# Shaping a minibinder for a polyubiquitin-like protein

A tyrosine on a beta strand offers both an aromatic face and a hydrogen-bonding hydroxyl, with an isoleucine, a lysine and several polar loop residues nearby. This is the binding site on our target, a polyubiquitin-like protein from Protostomia.

Target sequence: MNIFIFFTLVLLITKNADSMQIFVESQTGEIITLQVHPADTIESVKQQIQNEKGIPADQQKMIHRGYPLEDSLTLVDYNIKEESTLYLKN

Starting binder, 75 residues long: STEEVEYLRDLYFSRAVGVAGLIFELEVRAASPSVGDEDKEDIARQIRQAERDKEEARQIHLALAAELKRRAALQ

The binder meets the site with two helices. Each candidate mutates the template, the best design so far, and is compared with it. All structures and binding outcomes here come from computation, not from measurement.

## Candidate 1

Problem: What happens with glycine in place of Ala20, on the binder's first helix?

Solution: The mutation is predicted to diminish binding, so the template stays. Alanine grazes the target's Arg65 and Tyr87, while glycine grazes Arg65 and Gly66. Binder Leu62 also loses contact with target Ile31. Removing the methyl group probably costs a little surface and leaves the helix more flexible.

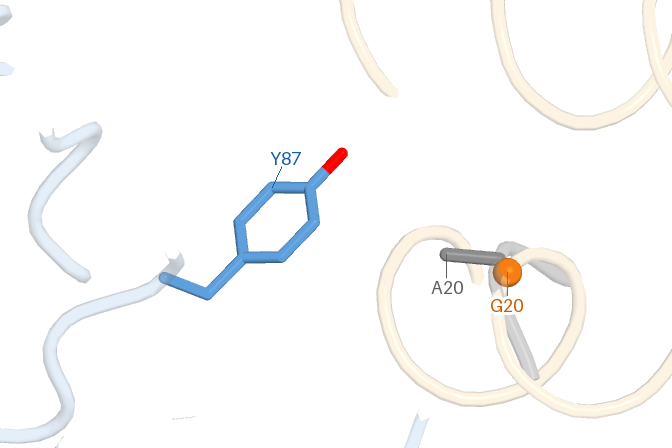
Glycine in place of Ala20 near target Tyr87, with old side chains gray, new ones orange and target residues blue in all close-ups. Only one of the repeated predictions is pictured each time, with dashes for its possible hydrogen bonds; the discussion ignores those that don't recur across predictions.

## Candidate 2

Problem: How does leucine fare in place of Phe13, on the first helix?

Solution: Predicted binding diminishes sharply, and the template is kept. The phenylalanine ring lies against the target's Ser26, Gln27, Tyr87, Leu88 and Lys89; with leucine, the binder cannot be placed reliably. A smaller, branched side chain probably cannot span this patch as a flat ring does.

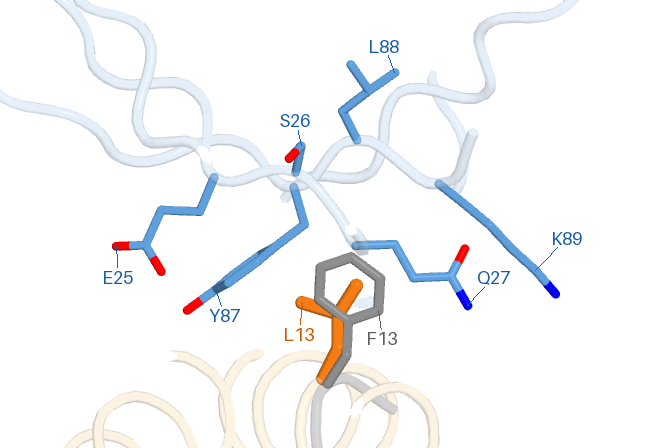
Leucine in place of Phe13, overlaid on the template's pose, with target Glu25, Ser26, Gln27, Tyr87, Leu88 and Lys89.

## Candidate 3

Problem: What follows from histidine in place of Asp10, on the first helix?

Solution: This is predicted to diminish binding greatly, and it is dropped. Aspartate rests against target Gln27 and hydrogen-bonds to it, whereas the histidine candidate has no dependable binding arrangement. A bulkier, mostly neutral ring may fit poorly where a short acid meets the glutamine's amide.

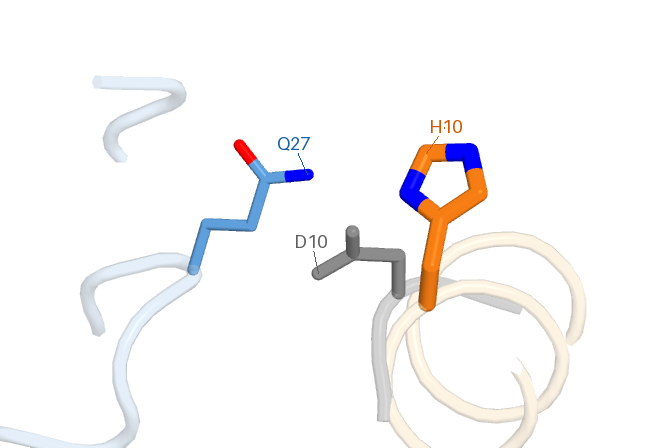
Histidine in place of Asp10, overlaid on the template's pose, beside target Gln27.

## Candidate 4

Problem: What about leucine in place of both Phe24 and Glu25, on the binder's first helix?

Solution: The pair is predicted to diminish binding severely, so neither mutation is kept. In the template, Phe24 lies against the target's Arg65 and Tyr67, and binder Glu25 hydrogen-bonds to that tyrosine. The candidate's position on the target is uncertain. Leucine offers neither a ring nor a hydrogen-bonding side chain, but either loss could be responsible.

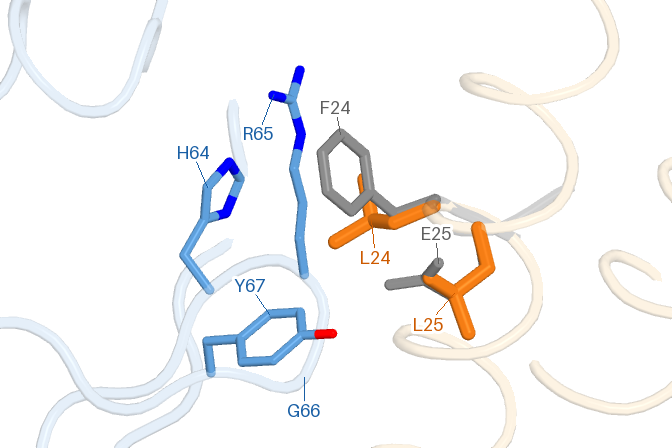
Leucines in place of binder Phe24 and Glu25, overlaid on the template's pose, with target His64, Arg65, Gly66 and Tyr67.

## Candidate 5

Problem: What does glutamate do in place of Asp39, on the second helix?

Solution: Predicted binding is essentially unchanged, and the template stands. Neither acid makes lasting contact with the target, so an extra methylene probably matters little. Binder Phe24 loses contact with target Tyr67 at no evident cost.

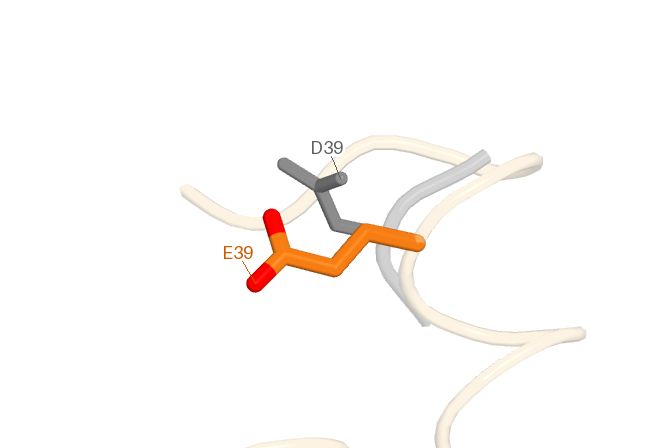
Glutamate in place of Asp39, with no target residue close enough to draw.

## Candidate 6

Problem: How does arginine perform in place of Leu62, on the second helix?

Solution: It is predicted to boost binding, and this candidate becomes the template. Leucine sits against the target's Gly29 and Ile31, while arginine only brushes the target's Glu25 and Ile31. These lighter contacts do not explain the gain. A positive charge near the glutamate may help, although no salt bridge appears.

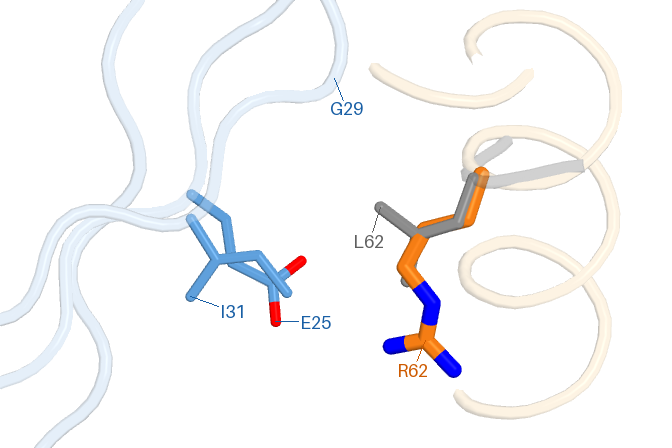
Arginine in place of Leu62, with target Glu25, Gly29 and Ile31.

## Candidate 7

Problem: What is the effect of serine in place of Ala20, on the first helix?

Solution: Binding is predicted to stay about level, so alanine remains. Serine keeps the faint contacts with the target's Arg65 and Tyr87 and adds one with Gly66. Unlike glycine, it retains a beta carbon, which may be enough here.

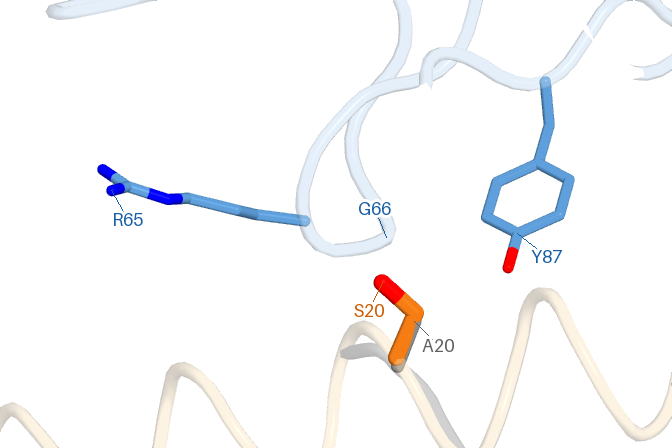
Serine in place of Ala20, with target Arg65, Gly66 and Tyr87.

## Candidate 8

Problem: What happens with leucine in place of both Arg9 and Phe24, on the first helix?

Solution: Together they are predicted to diminish binding steeply, and both are discarded. The template's Arg9 skims the target's Gln27 and Thr28, while Phe24 meets the loop carrying Arg65. After the mutations, no trustworthy placement emerges. Leucine at 24 is shared with candidate 4, but it is never tried alone, and losing the arginine could also be costly.

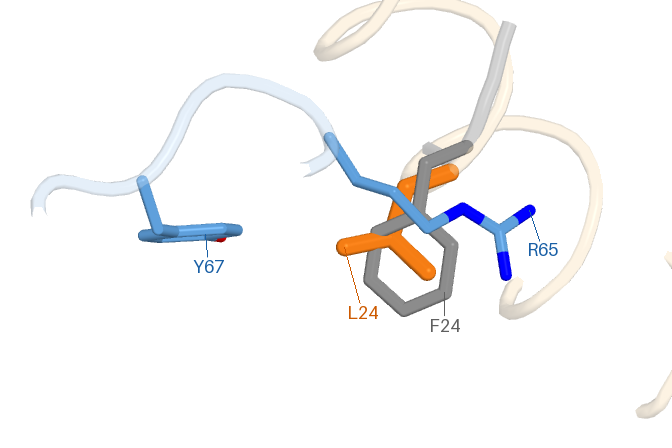
Leucine in place of Phe24, with target Arg65 and Tyr67.

## Candidate 9

Problem: What comes of leucine in place of Lys54, on the second helix?

Solution: A boost in binding is predicted, and the mutation joins Arg62 in the template. Both side chains only graze target Tyr87, but binder His61 gains a hydrogen bond to target Glu25. The benefit may be indirect: leucine favors helices and could steady this one beside the target.

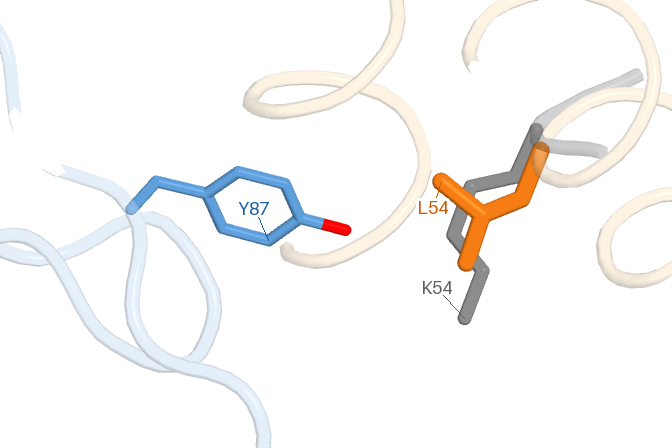
Leucine in place of Lys54, near target Tyr87.

## Candidate 10

Problem: With Leu54 present, how does serine fare in place of Ala20?

Solution: Again, predicted binding hardly moves, and the template keeps alanine. Serine brushes the target's Arg65, Gly66 and Tyr87, whereas alanine brushes only the arginine and tyrosine. The hydroxyl forms no hydrogen bond with the target, which may be why it adds nothing.

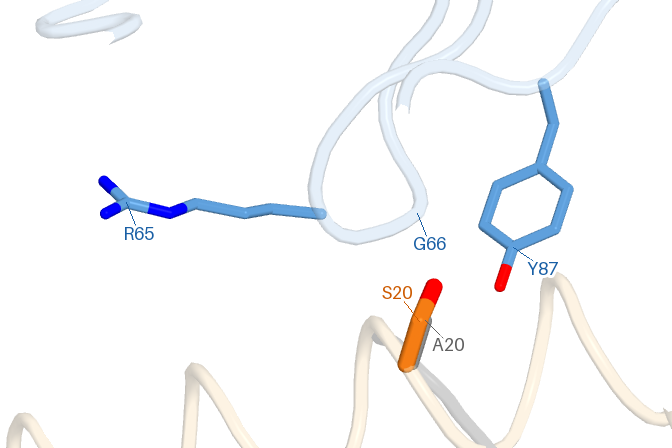
Serine in place of Ala20 in the updated template, with target Arg65, Gly66 and Tyr87.

## Candidate 11

Problem: What about aspartate in place of Ser14 and methionine in place of Ala16, both on the first helix?

Solution: The combination is predicted to boost binding, and both mutations enter the template. Serine has no steady target contact, but aspartate forms a salt bridge with target Lys89. Methionine's long, flexible side chain settles against target Tyr87, which alanine only grazes.

Elsewhere, binder Ala20 closes on Tyr87, binder Arg58 hydrogen-bonds to it, and binder Glu25 regains its bond to target Tyr67. In exchange, Asp10 loses its hydrogen bond to target Gln27, and His61 loses both its bond to target Glu25 and its snug fit against Gln27. Charge pairing and fuller cover of the tyrosine are both plausible benefits, but their shares cannot be separated.

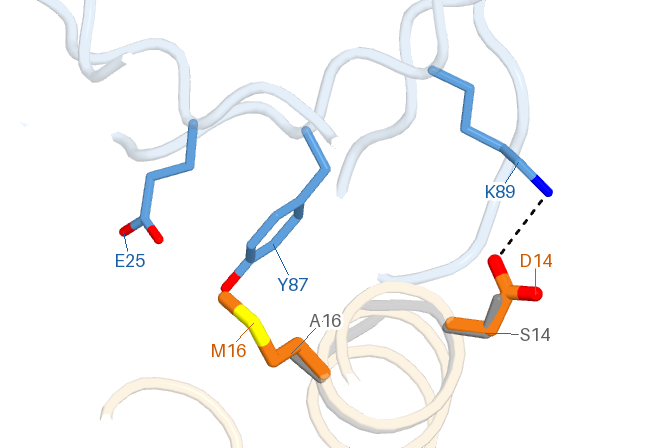
Aspartate in place of Ser14 and methionine in place of Ala16, with target Glu25, Tyr87 and Lys89.

## Candidate 12

Problem: What does glutamate do in place of Arg9, on the first helix?

Solution: The mutation is predicted to diminish binding greatly, so arginine stays. Arginine now rests on target Thr28, whereas glutamate lies against target Gln27 and hydrogen-bonds to it. Binder Asp10 trades its close fit with Gln27 for a hydrogen bond to it and a salt bridge to target Lys89, and Met16 reaches target Glu25. These gains do not account for the decline; losing arginine's reach or charge may outweigh them.

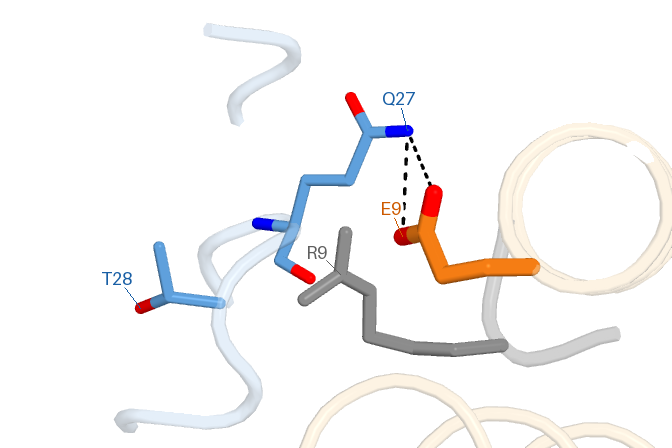
Glutamate in place of Arg9, with target Gln27 and Thr28.

## Candidate 13

Problem: What follows from asparagine in place of Asp14 and isoleucine in place of Gly21, both on the first helix?

Solution: Predicted binding diminishes drastically, and the template is retained. Asp14 pairs with target Lys89, and Gly21 lies just within reach of the target's Arg65 and Gly66; the mutated binder cannot be positioned with confidence. Asparagine removes the charge needed for the salt bridge, while isoleucine may crowd the loop. Either or both could be at fault.

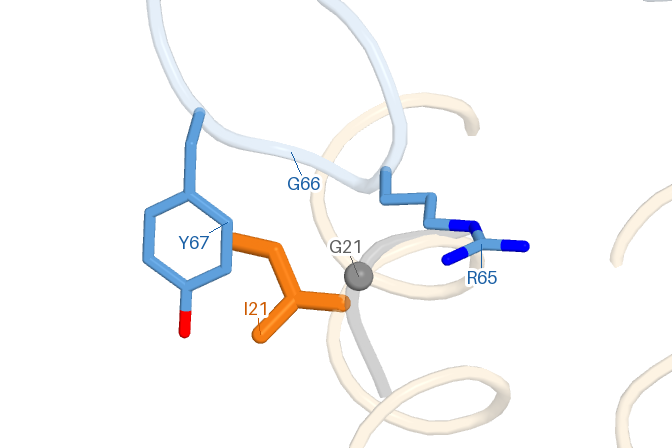
Isoleucine in place of Gly21, with target Arg65, Gly66 and Tyr67.

## Candidate 14

Problem: How does asparagine perform in place of Arg9?

Solution: It is predicted to diminish binding by a wide margin and is not adopted. The contact with target Thr28 gives way to a hydrogen bond with the backbone of target Gln27. Binder Asp10 exchanges its close fit with Gln27 for a hydrogen bond, and His61 settles against that glutamine. Since a neutral residue suffers as an acid does, the likely cause is the missing arginine, rather than added negative charge alone.

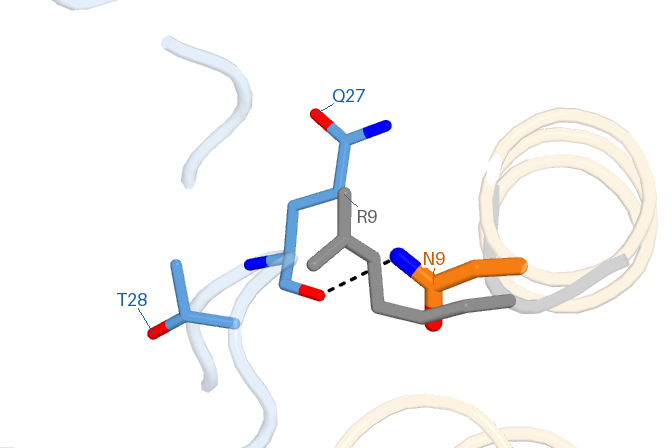
Asparagine in place of Arg9, with target Gln27 and Thr28.

## Candidate 15

Problem: What is the effect of histidine in place of Phe24, on the first helix?

Solution: No appreciable change in binding is predicted, so phenylalanine stays. Both rings lie against target Arg65. A flat side chain may be what suits this spot, which would fit the results with leucine, though those involve second mutations.

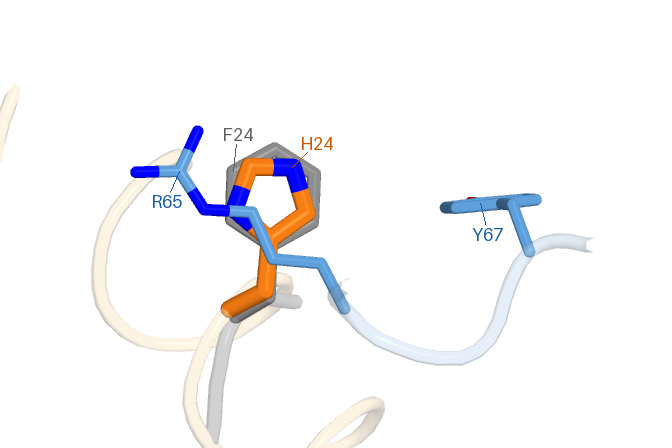
Histidine in place of Phe24, with target Arg65 and Tyr67.

## Candidate 16

Problem: What happens with glutamate in place of Arg9 and phenylalanine in place of His61, one on each helix?

Solution: The pair is predicted to diminish binding heavily, and the template stands. Glutamate gives up target Thr28 and only skims target Gln27. Phenylalanine lies against the target's Gln27 and Gly29 but lacks histidine's hydrogen bond to the Gln27 backbone. Binder Asp10 shifts its contacts as in candidate 12, and Arg62 gains a salt bridge to target Glu25. Glutamate at 9 is very costly alone, so phenylalanine's own effect remains unclear.

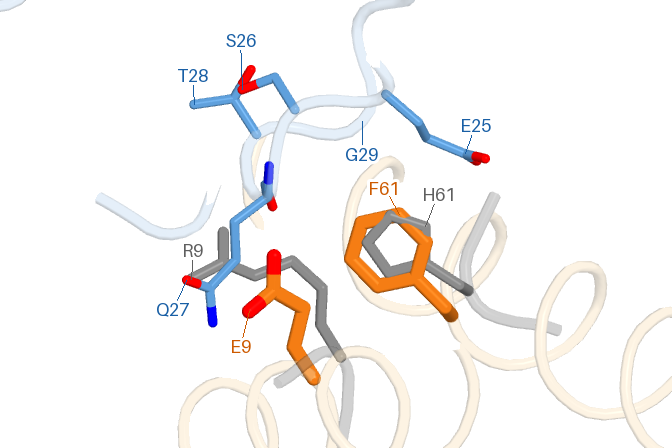
Glutamate in place of Arg9 and phenylalanine in place of His61, with target Glu25, Ser26, Gln27, Thr28 and Gly29.

## What the target wants from a binder

The best design is candidate 11, carrying Asp14, Met16, Leu54 and Arg62. Together these are predicted to boost binding greatly over the starting design, and the modelled interface is a confident one.

Final sequence: STEEVEYLRDLYFDRMVGVAGLIFELEVRAASPSVGDEDKEDIARQIRQAERDLEEARQIHRALAAELKRRAALQ

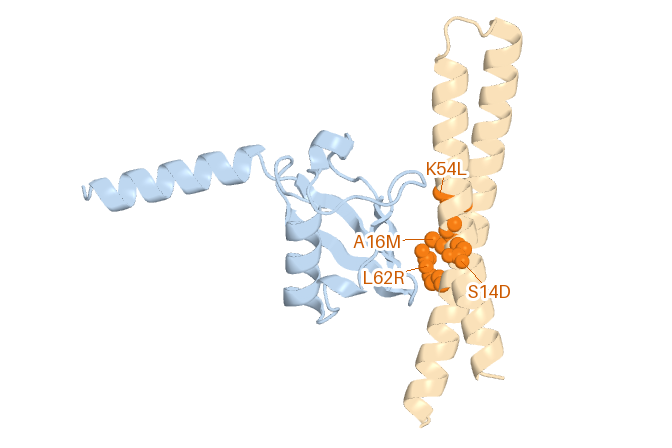
The whole final complex, with the target pale blue, the binder pale orange and the side chains that differ from the start as orange spheres.

The predictions favor nonpolar cover for target Tyr87: a broad aromatic ring at binder position 13, supported by Met16, Val17 and a small residue at 20, either alanine or serine. Val17 also meets target Ile63. Further along, a ring at 24, phenylalanine or histidine, suits target Arg65.

Around this core, they favor arginine at binder position 9 against target Thr28, aspartate at 10 beside target Gln27, and aspartate at 14, introduced along with Met16, opposite target Lys89. Leucine at 54 and arginine at 62 help despite little direct contact. The modelled interface also uses binder Arg58 to link the target's Glu25 and Tyr87, His61 to bond with the Gln27 backbone, and binder Glu25 to bond with target Tyr67, though none of these three is tested alone.

The predictions argue against replacing Arg9 with shorter polar residues, even when new hydrogen bonds appear, and against histidine at 10, leucine at 13 and glycine at 20. Leucine at 24 or 25, isoleucine at 21 and asparagine at 14 warrant caution, although each is seen only alongside another mutation.